Mutational analysis of a minibinder against 30S ribosomal protein S23

The target was a protein annotated as 30S ribosomal protein S23, or possibly one domain of it. Its binding site was a helical surface, running from acidic and nonpolar side chains at one end, through a polar middle, to a basic cluster at the other.

Target sequence: MHIYSFEKLETWQKARMFRKDIYHLTRKFPKEEIFGLTSQLKRSASSIGDCLAEGSARVTPKDKAHFITIAYSSAIETINHIIGAYDLDYISEEEYVAYRLKLDELTNKLNALRKSILKN

The starting design was a two-helix minibinder of 67 residues: NDKEKEKEAKRQLIRLLLDIIAEIRRNQLKAADDDDDDEESDKADAIANAIVEIIKPIILALLKSLQ

All structures and binding outcomes described here were predicted by computer, and none was measured. Each candidate was made from, and compared with, the best design so far, termed the parent. Mutations always refer to the binder, and all residues numbered above 67 belong to the target.

The first candidate combined R11E and D45E. In the binder's first helix, Arg11 grazed the target's Tyr86 and Glu93, while Asp45 in the second formed a salt bridge with Lys115. The pair was predicted to diminish binding greatly. The model could not place this binder reliably, so no new contacts could be assigned, although repulsion between Glu11 and Glu93 may have contributed.

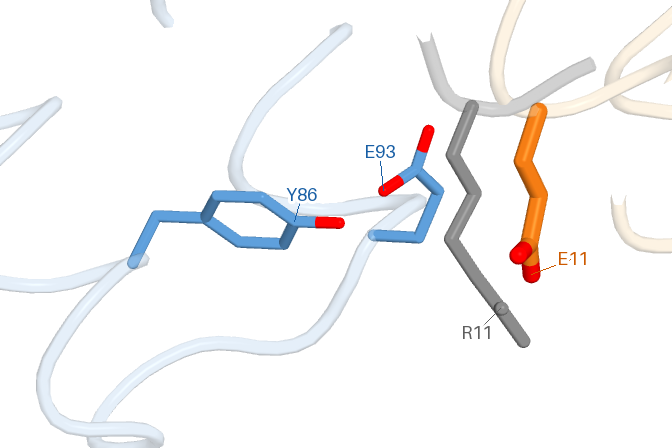
R11E beside target Tyr86 and Glu93, with the old side chain in gray, the new one in orange and target residues in blue. The close-ups each come from a single predicted structure, whose polar contacts are dashed; only those that persist from model to model count as bonds in the text.

L18F and I55L came next. Leu18 lay against the target's Tyr96 and Arg100, with a backbone hydrogen bond to the latter, whereas Ile55 had no persistent partner on the target. This candidate was expected to be a stronger binder and became the parent. Phe18 kept the leucine's contacts and also reached Val97 and Leu101. Leu55 stayed out of the interface, and the binder's Asp19 lost its salt bridge to Arg100. Fuller coverage of the nonpolar patch by the aromatic ring was the likeliest explanation, though neither mutation was tested alone.

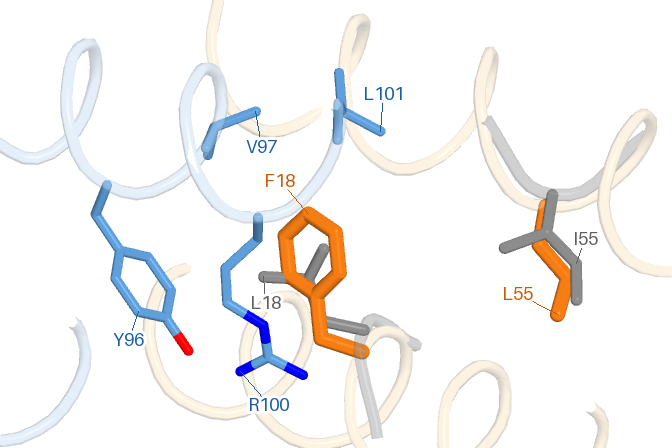
L18F and I55L, with target Tyr96, Val97, Arg100 and Leu101.

R15L and I21R replaced an arginine that brushed the target's Tyr86 and Tyr96 and an isoleucine that rested on Asp104. A much weaker binder was expected, and no dependable complex emerged. Although an arginine might in principle have paired with Asp104, its long, charged side chain may not have fitted the space occupied by isoleucine.

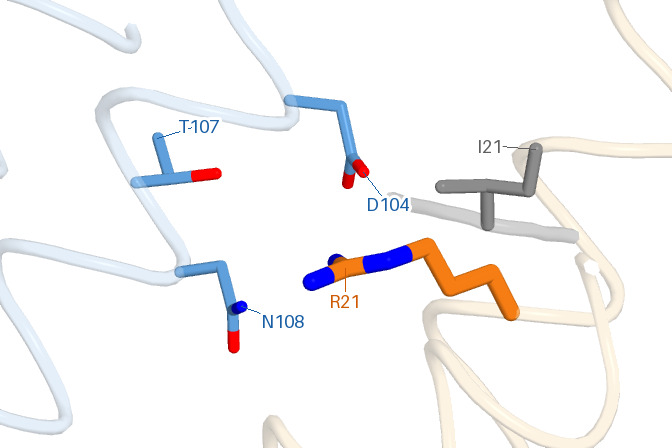
I21R laid onto the parent's pose, with target Asp104, Thr107 and Asn108.

R11G and R26M removed two arginines from the first helix. In this parent, Arg11 lay against the target's Glu93 and formed a salt bridge with it, while Arg26 only skimmed Tyr72. Predicted binding was essentially unchanged, and the parent was retained. Gly11 hardly reached Glu93, whereas Met26 settled against Tyr72 and made a backbone hydrogen bond to it. Either both arginines were dispensable, or a gain at one position offset a loss at the other.

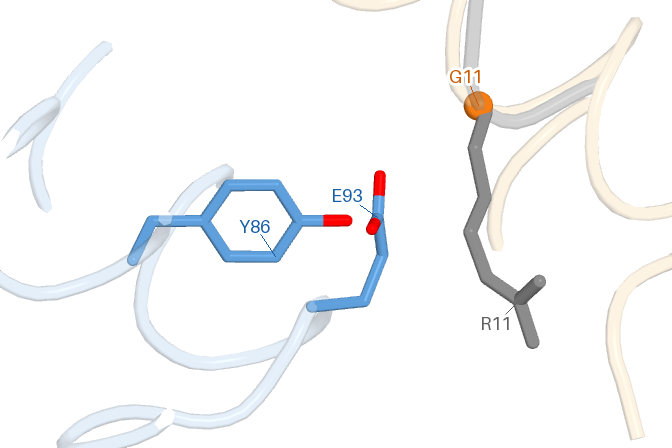
R11G near target Tyr86 and Glu93.

F18L was then paired with L63K. Phe18 covered the target's Tyr96, Val97, Arg100 and Leu101, and Leu63, near the end of the second helix, sat against Glu93, Glu94 and Val97. Together the mutations were predicted to diminish binding sharply. Leu18 reached the same residues as the ring, and Asp19 regained its salt bridge, but Lys63 touched only Val97, with which the binder's Ile59 lost contact. The lysine formed no salt bridge with either glutamate, suggesting that nonpolar packing had been surrendered for little return.

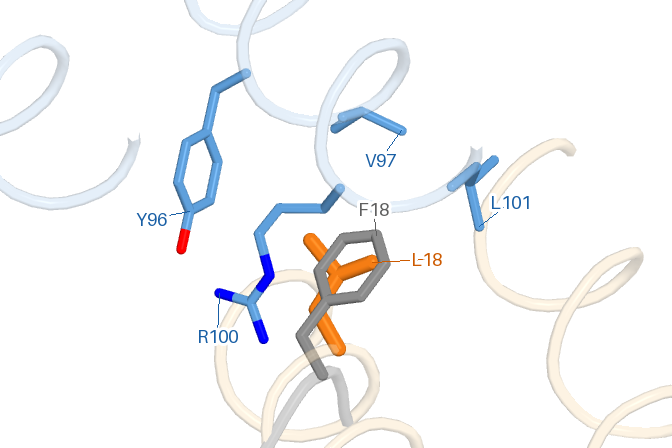
F18L against target Tyr96, Val97, Arg100 and Leu101.

Another candidate joined F18L to R26H, removing the same ring along with the arginine at the edge of the target's Tyr72. It was expected to be a weaker binder. His26 made a backbone hydrogen bond to Tyr72, Asp19 again paired with Arg100, and Arg25 gained contact with Thr107. However, Leu18 reached only Tyr96 and Arg100, and Ile59 again left Val97. Both reversions were thus consistent with a preference for phenylalanine at position 18.

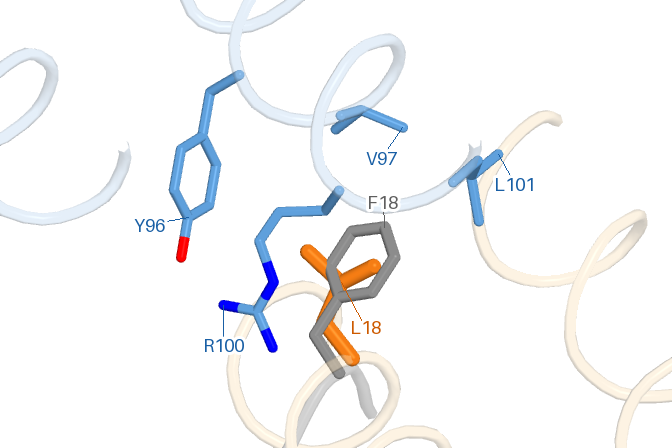
F18L and the surrounding target residues Tyr96, Val97, Arg100 and Leu101.

D42L and D45L altered the stretch facing the basic cluster, where Asp42 formed salt bridges with the target's Lys115 and Lys119, and Asp45 with Lys115. Predicted binding was greatly diminished. Neither leucine held a lasting contact, and the binder's Asp38 and Ser41 also let go of these lysines, although Arg15 gained packing against Tyr86. The exposed positive charges probably needed acidic partners, for which leucine was no substitute.

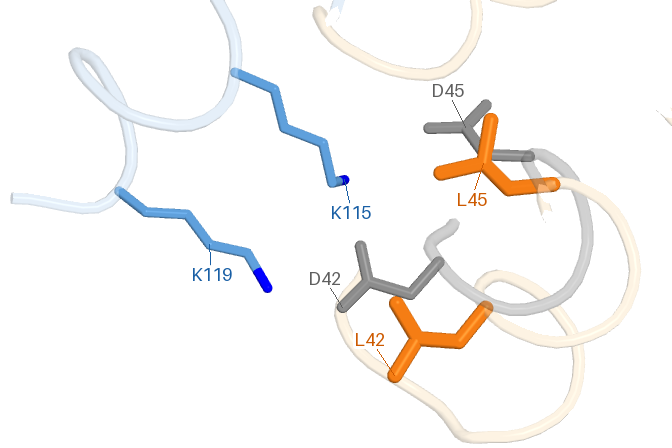
D42L and D45L opposite target Lys115 and Lys119.

D19L and R25E followed. Asp19 made only marginal contact with the target's Arg100, whereas Arg25 formed a salt bridge with Asp104 and both packed against and hydrogen-bonded to Asn108. The candidate was expected to be a far weaker binder, and its position on the target was uncertain. Charge reversal beside Asp104 was a plausible cause, since it would have turned an attraction into a repulsion.

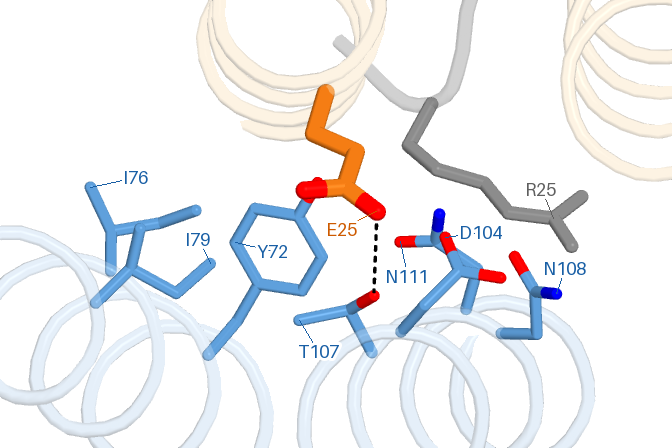
R25E among target residues including Asp104, Thr107, Asn108 and Asn111.

N49Q and L63V changed an asparagine that grazed the target's Asn108 and the leucine lying on Glu93, Glu94 and Val97. These mutations were predicted to diminish binding. Both new residues kept the same partners, and the binder's Gln67 gained a hydrogen bond to Glu94. Elsewhere, Lys56 lost its salt bridge to Asp104, and Ser41 its backbone hydrogen bond to Lys115. The shorter valine may have changed how the second helix was seated.

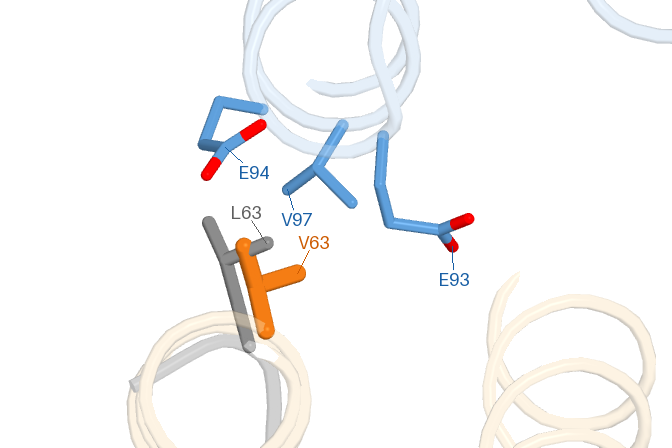
L63V with target Glu93, Glu94 and Val97.

In the candidate carrying V52S and L63M, the same leucine was exchanged together with a valine on the fringe of the target's Asp104. Binding was predicted to be much diminished. Met63 still met Glu93, Glu94 and Val97, while Ser52 had no stable partner. In the first helix, Arg15 gained contact with Tyr86 and Arg25 lost its hydrogen bond to Asn108. These modest changes did not readily explain so large an effect.

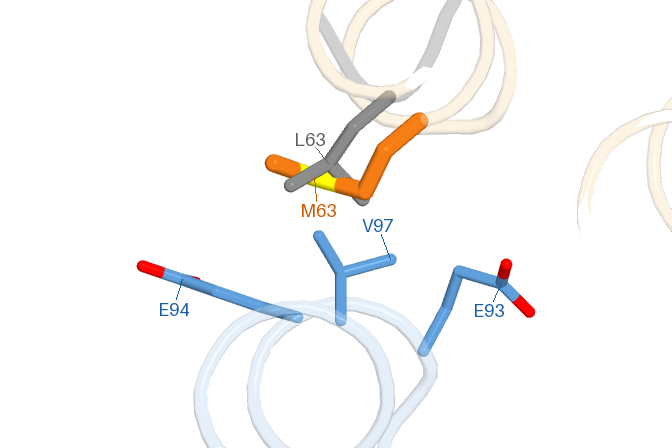
L63M with target Glu93, Glu94 and Val97.

D45T and L63I replaced the aspartate paired with the target's Lys115 and, again, the leucine over Glu93, Glu94 and Val97. The expected result was a far weaker binder. Ile63 preserved the leucine's contacts, but Thr45 scarcely reached Lys115, Ser41 lost its backbone hydrogen bond to that lysine, and Leu29 parted from Asn111. Loss of the salt bridge probably mattered, although a cost from the differently branched isoleucine could not be excluded.

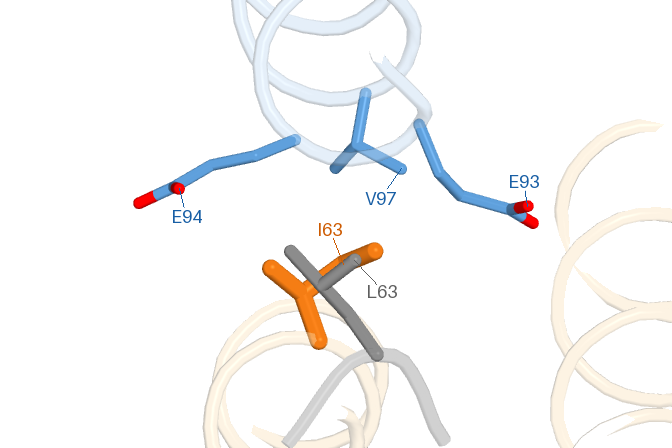
L63I with target Glu93, Glu94 and Val97.

R26F and D38E were introduced where Arg26 skimmed the target's Tyr72 and Asp38 touched Lys119 without forming a salt bridge. The combination was predicted to boost binding, and both mutations were carried forward. Phe26 made a backbone hydrogen bond to Tyr72, and Glu38 added a salt bridge to its contact with Lys119, presumably through its longer reach. Methionine and histidine at position 26 had made the same backbone bond without a net gain, which pointed tentatively to Glu38.

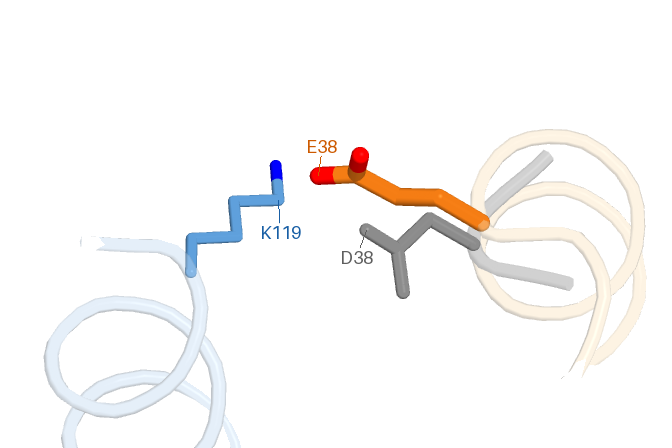
D38E beside target Lys119.

A22D and P57A were made on this new parent. Ala22 lay just within reach of the target's Tyr72 and Arg100, and Pro57 made no consistent contact. The candidate was expected to be a stronger binder and took over as parent. Asp22 formed a salt bridge with Arg100, whose backbone hydrogen bond with Phe18 was lost, and Ala57 remained off the interface. The new charge pair may have helped, as may the removal of a proline from within the second helix.

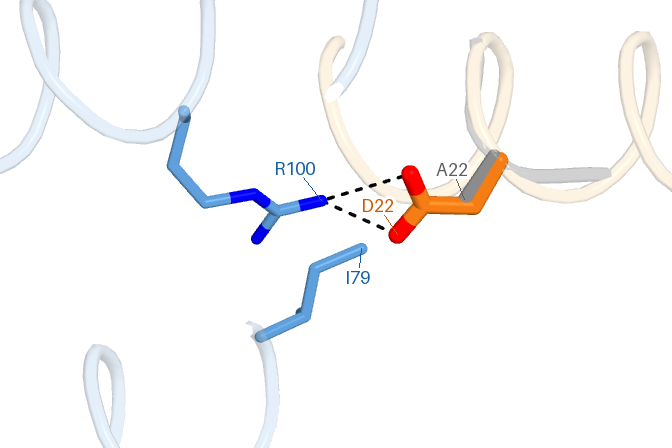
A22D with target Ile79 and Arg100.

I14Y and F18Q replaced an isoleucine that brushed the target's Glu93 and Val97 and the ring spanning Tyr96, Val97, Arg100 and Leu101. They were predicted to diminish binding severely. Tyr14 hydrogen-bonded to Glu93 and packed against it and Val97, but Gln18 only grazed Val97 and Leu101, and the binder shifted. Its Arg11 and Arg15 now paired with Glu94 and Glu93, respectively, while Ile21 left Asp104 and Asp22 lost its salt bridge. The new interactions apparently could not replace the nonpolar packing at position 18.

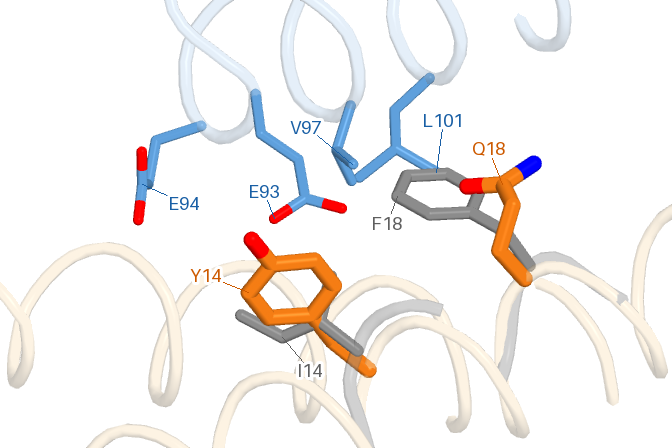
F18Q and I14Y, with the parent laid onto the new pose, near target Glu93, Glu94, Val97 and Leu101.

R25F and E38W exchanged charged residues for aromatic ones. Arg25 engaged the target's Asp104, Asn108 and Asn111, and Glu38 paired with Lys119. A weaker binder was expected. Phe25 lay against Asp104 and Asn108 and kept the backbone hydrogen bond to Asn111, while Trp38 spread over Lys115, Leu118 and Lys119. Both salt bridges were gone, and the added packing seemed insufficient to make up for them.

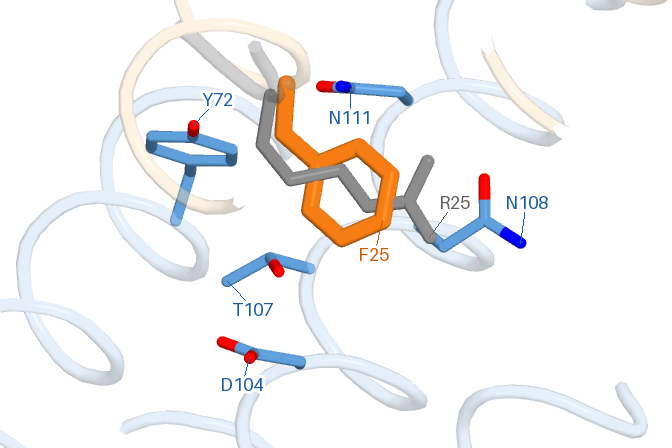
R25F with target Tyr72, Asp104, Thr107, Asn108 and Asn111.

Q28F and N49D affected residues in slight contact with the target's Asn111 and Asn108, respectively. The pair was predicted to diminish binding greatly. Phe28 found no steady partner and Asp49 remained marginal, yet Ile21 lost its packing against Asp104, and Arg25 and Phe26 lost their backbone hydrogen bonds to the target. The first helix may have been disturbed indirectly, but the contacts at the mutated positions did not show how.

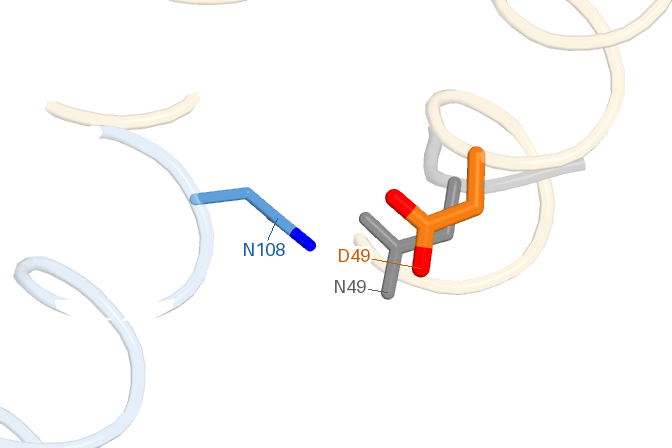
N49D beside target Asn108.

With R11V and S41Y, the residues replaced were an arginine resting on the target's Glu93 and a serine hydrogen-bonded to Lys115. This candidate was expected to be a weaker binder. Val11 touched both Tyr86 and Glu93, whereas Tyr41 lay against Lys115 without hydrogen bonding. Since an earlier candidate had tolerated glycine at position 11, loss of the small, polar serine seemed the more likely cause.

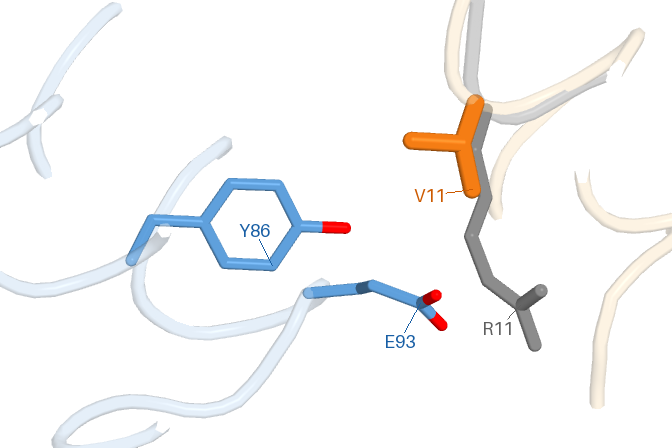
R11V near target Tyr86 and Glu93.

I14R and D22W changed the isoleucine bordering the target's Glu93 and Val97 and the aspartate paired with Arg100. Predicted binding was sharply diminished. Arg14 gained a salt bridge to Glu93 and a hydrogen bond to Tyr86, but Trp22 merely brushed Ile76. In addition, Phe18 lost contact with Tyr96, Ile21 left Asp104, and Arg25 lost its backbone hydrogen bond to Asn111. Besides removing a salt bridge, the bulky tryptophan may have pushed its neighbours away from the target.

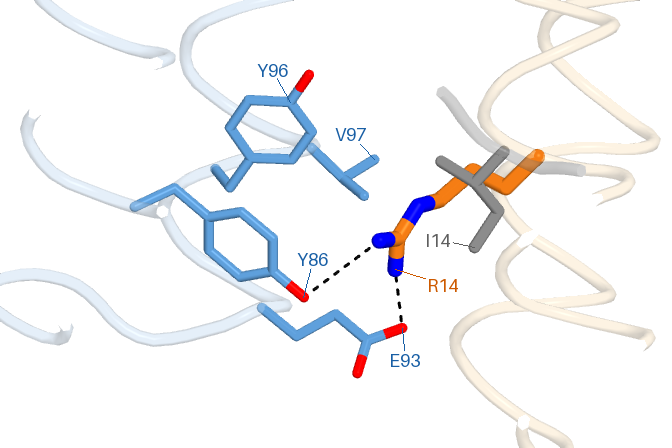
I14R with target Tyr86, Glu93, Tyr96 and Val97.

The best design overall carried L18F, A22D, R26F, D38E, I55L and P57A. It was expected to be a far stronger binder than the starting design, and its interface was modelled with confidence.

Final sequence: NDKEKEKEAKRQLIRLLFDIIDEIRFNQLKAADDDDDEEESDKADAIANAIVEILKAIILALLKSLQ

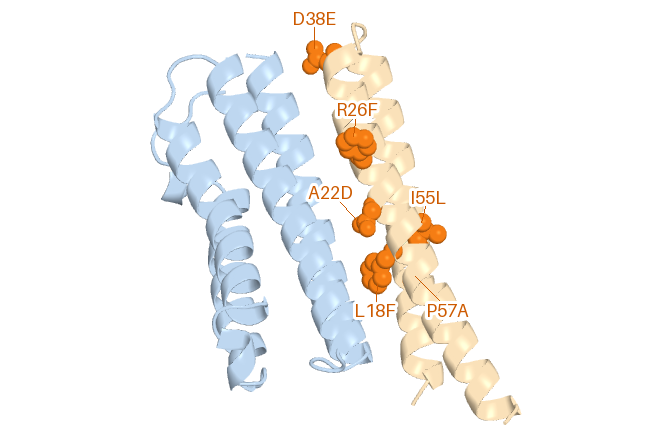
The whole final complex, with the target in pale blue, the binder in pale orange and side chains that differ from the start as orange spheres.

Because mutations were made in pairs, preferences at single positions remained inferences. Over the target's patch around Val97, the predictions favored nonpolar binder residues: phenylalanine at position 18, supported by Ile59, and leucine at 63, where every replacement occurred in a candidate with weaker predicted binding. In the middle of the site they favored aspartate at 22 opposite Arg100, and arginine at 25 opposite Asp104 and Asn108, with Ile21 and Lys56 also meeting Asp104. At the basic end they favored an acidic binder surface, with Glu38 reaching Lys119, Asp42 and Asp45 pairing with Lys115, and a small, hydrogen-bonding serine at 41. The binder's Asp33, never varied, paired with Arg114. The predictions argued against polar or charged residues at 18, 21 and 63, bulky ones at 22 and 41, charge reversal at 25, and trading the salt bridges of the middle and basic end for hydrophobic contact.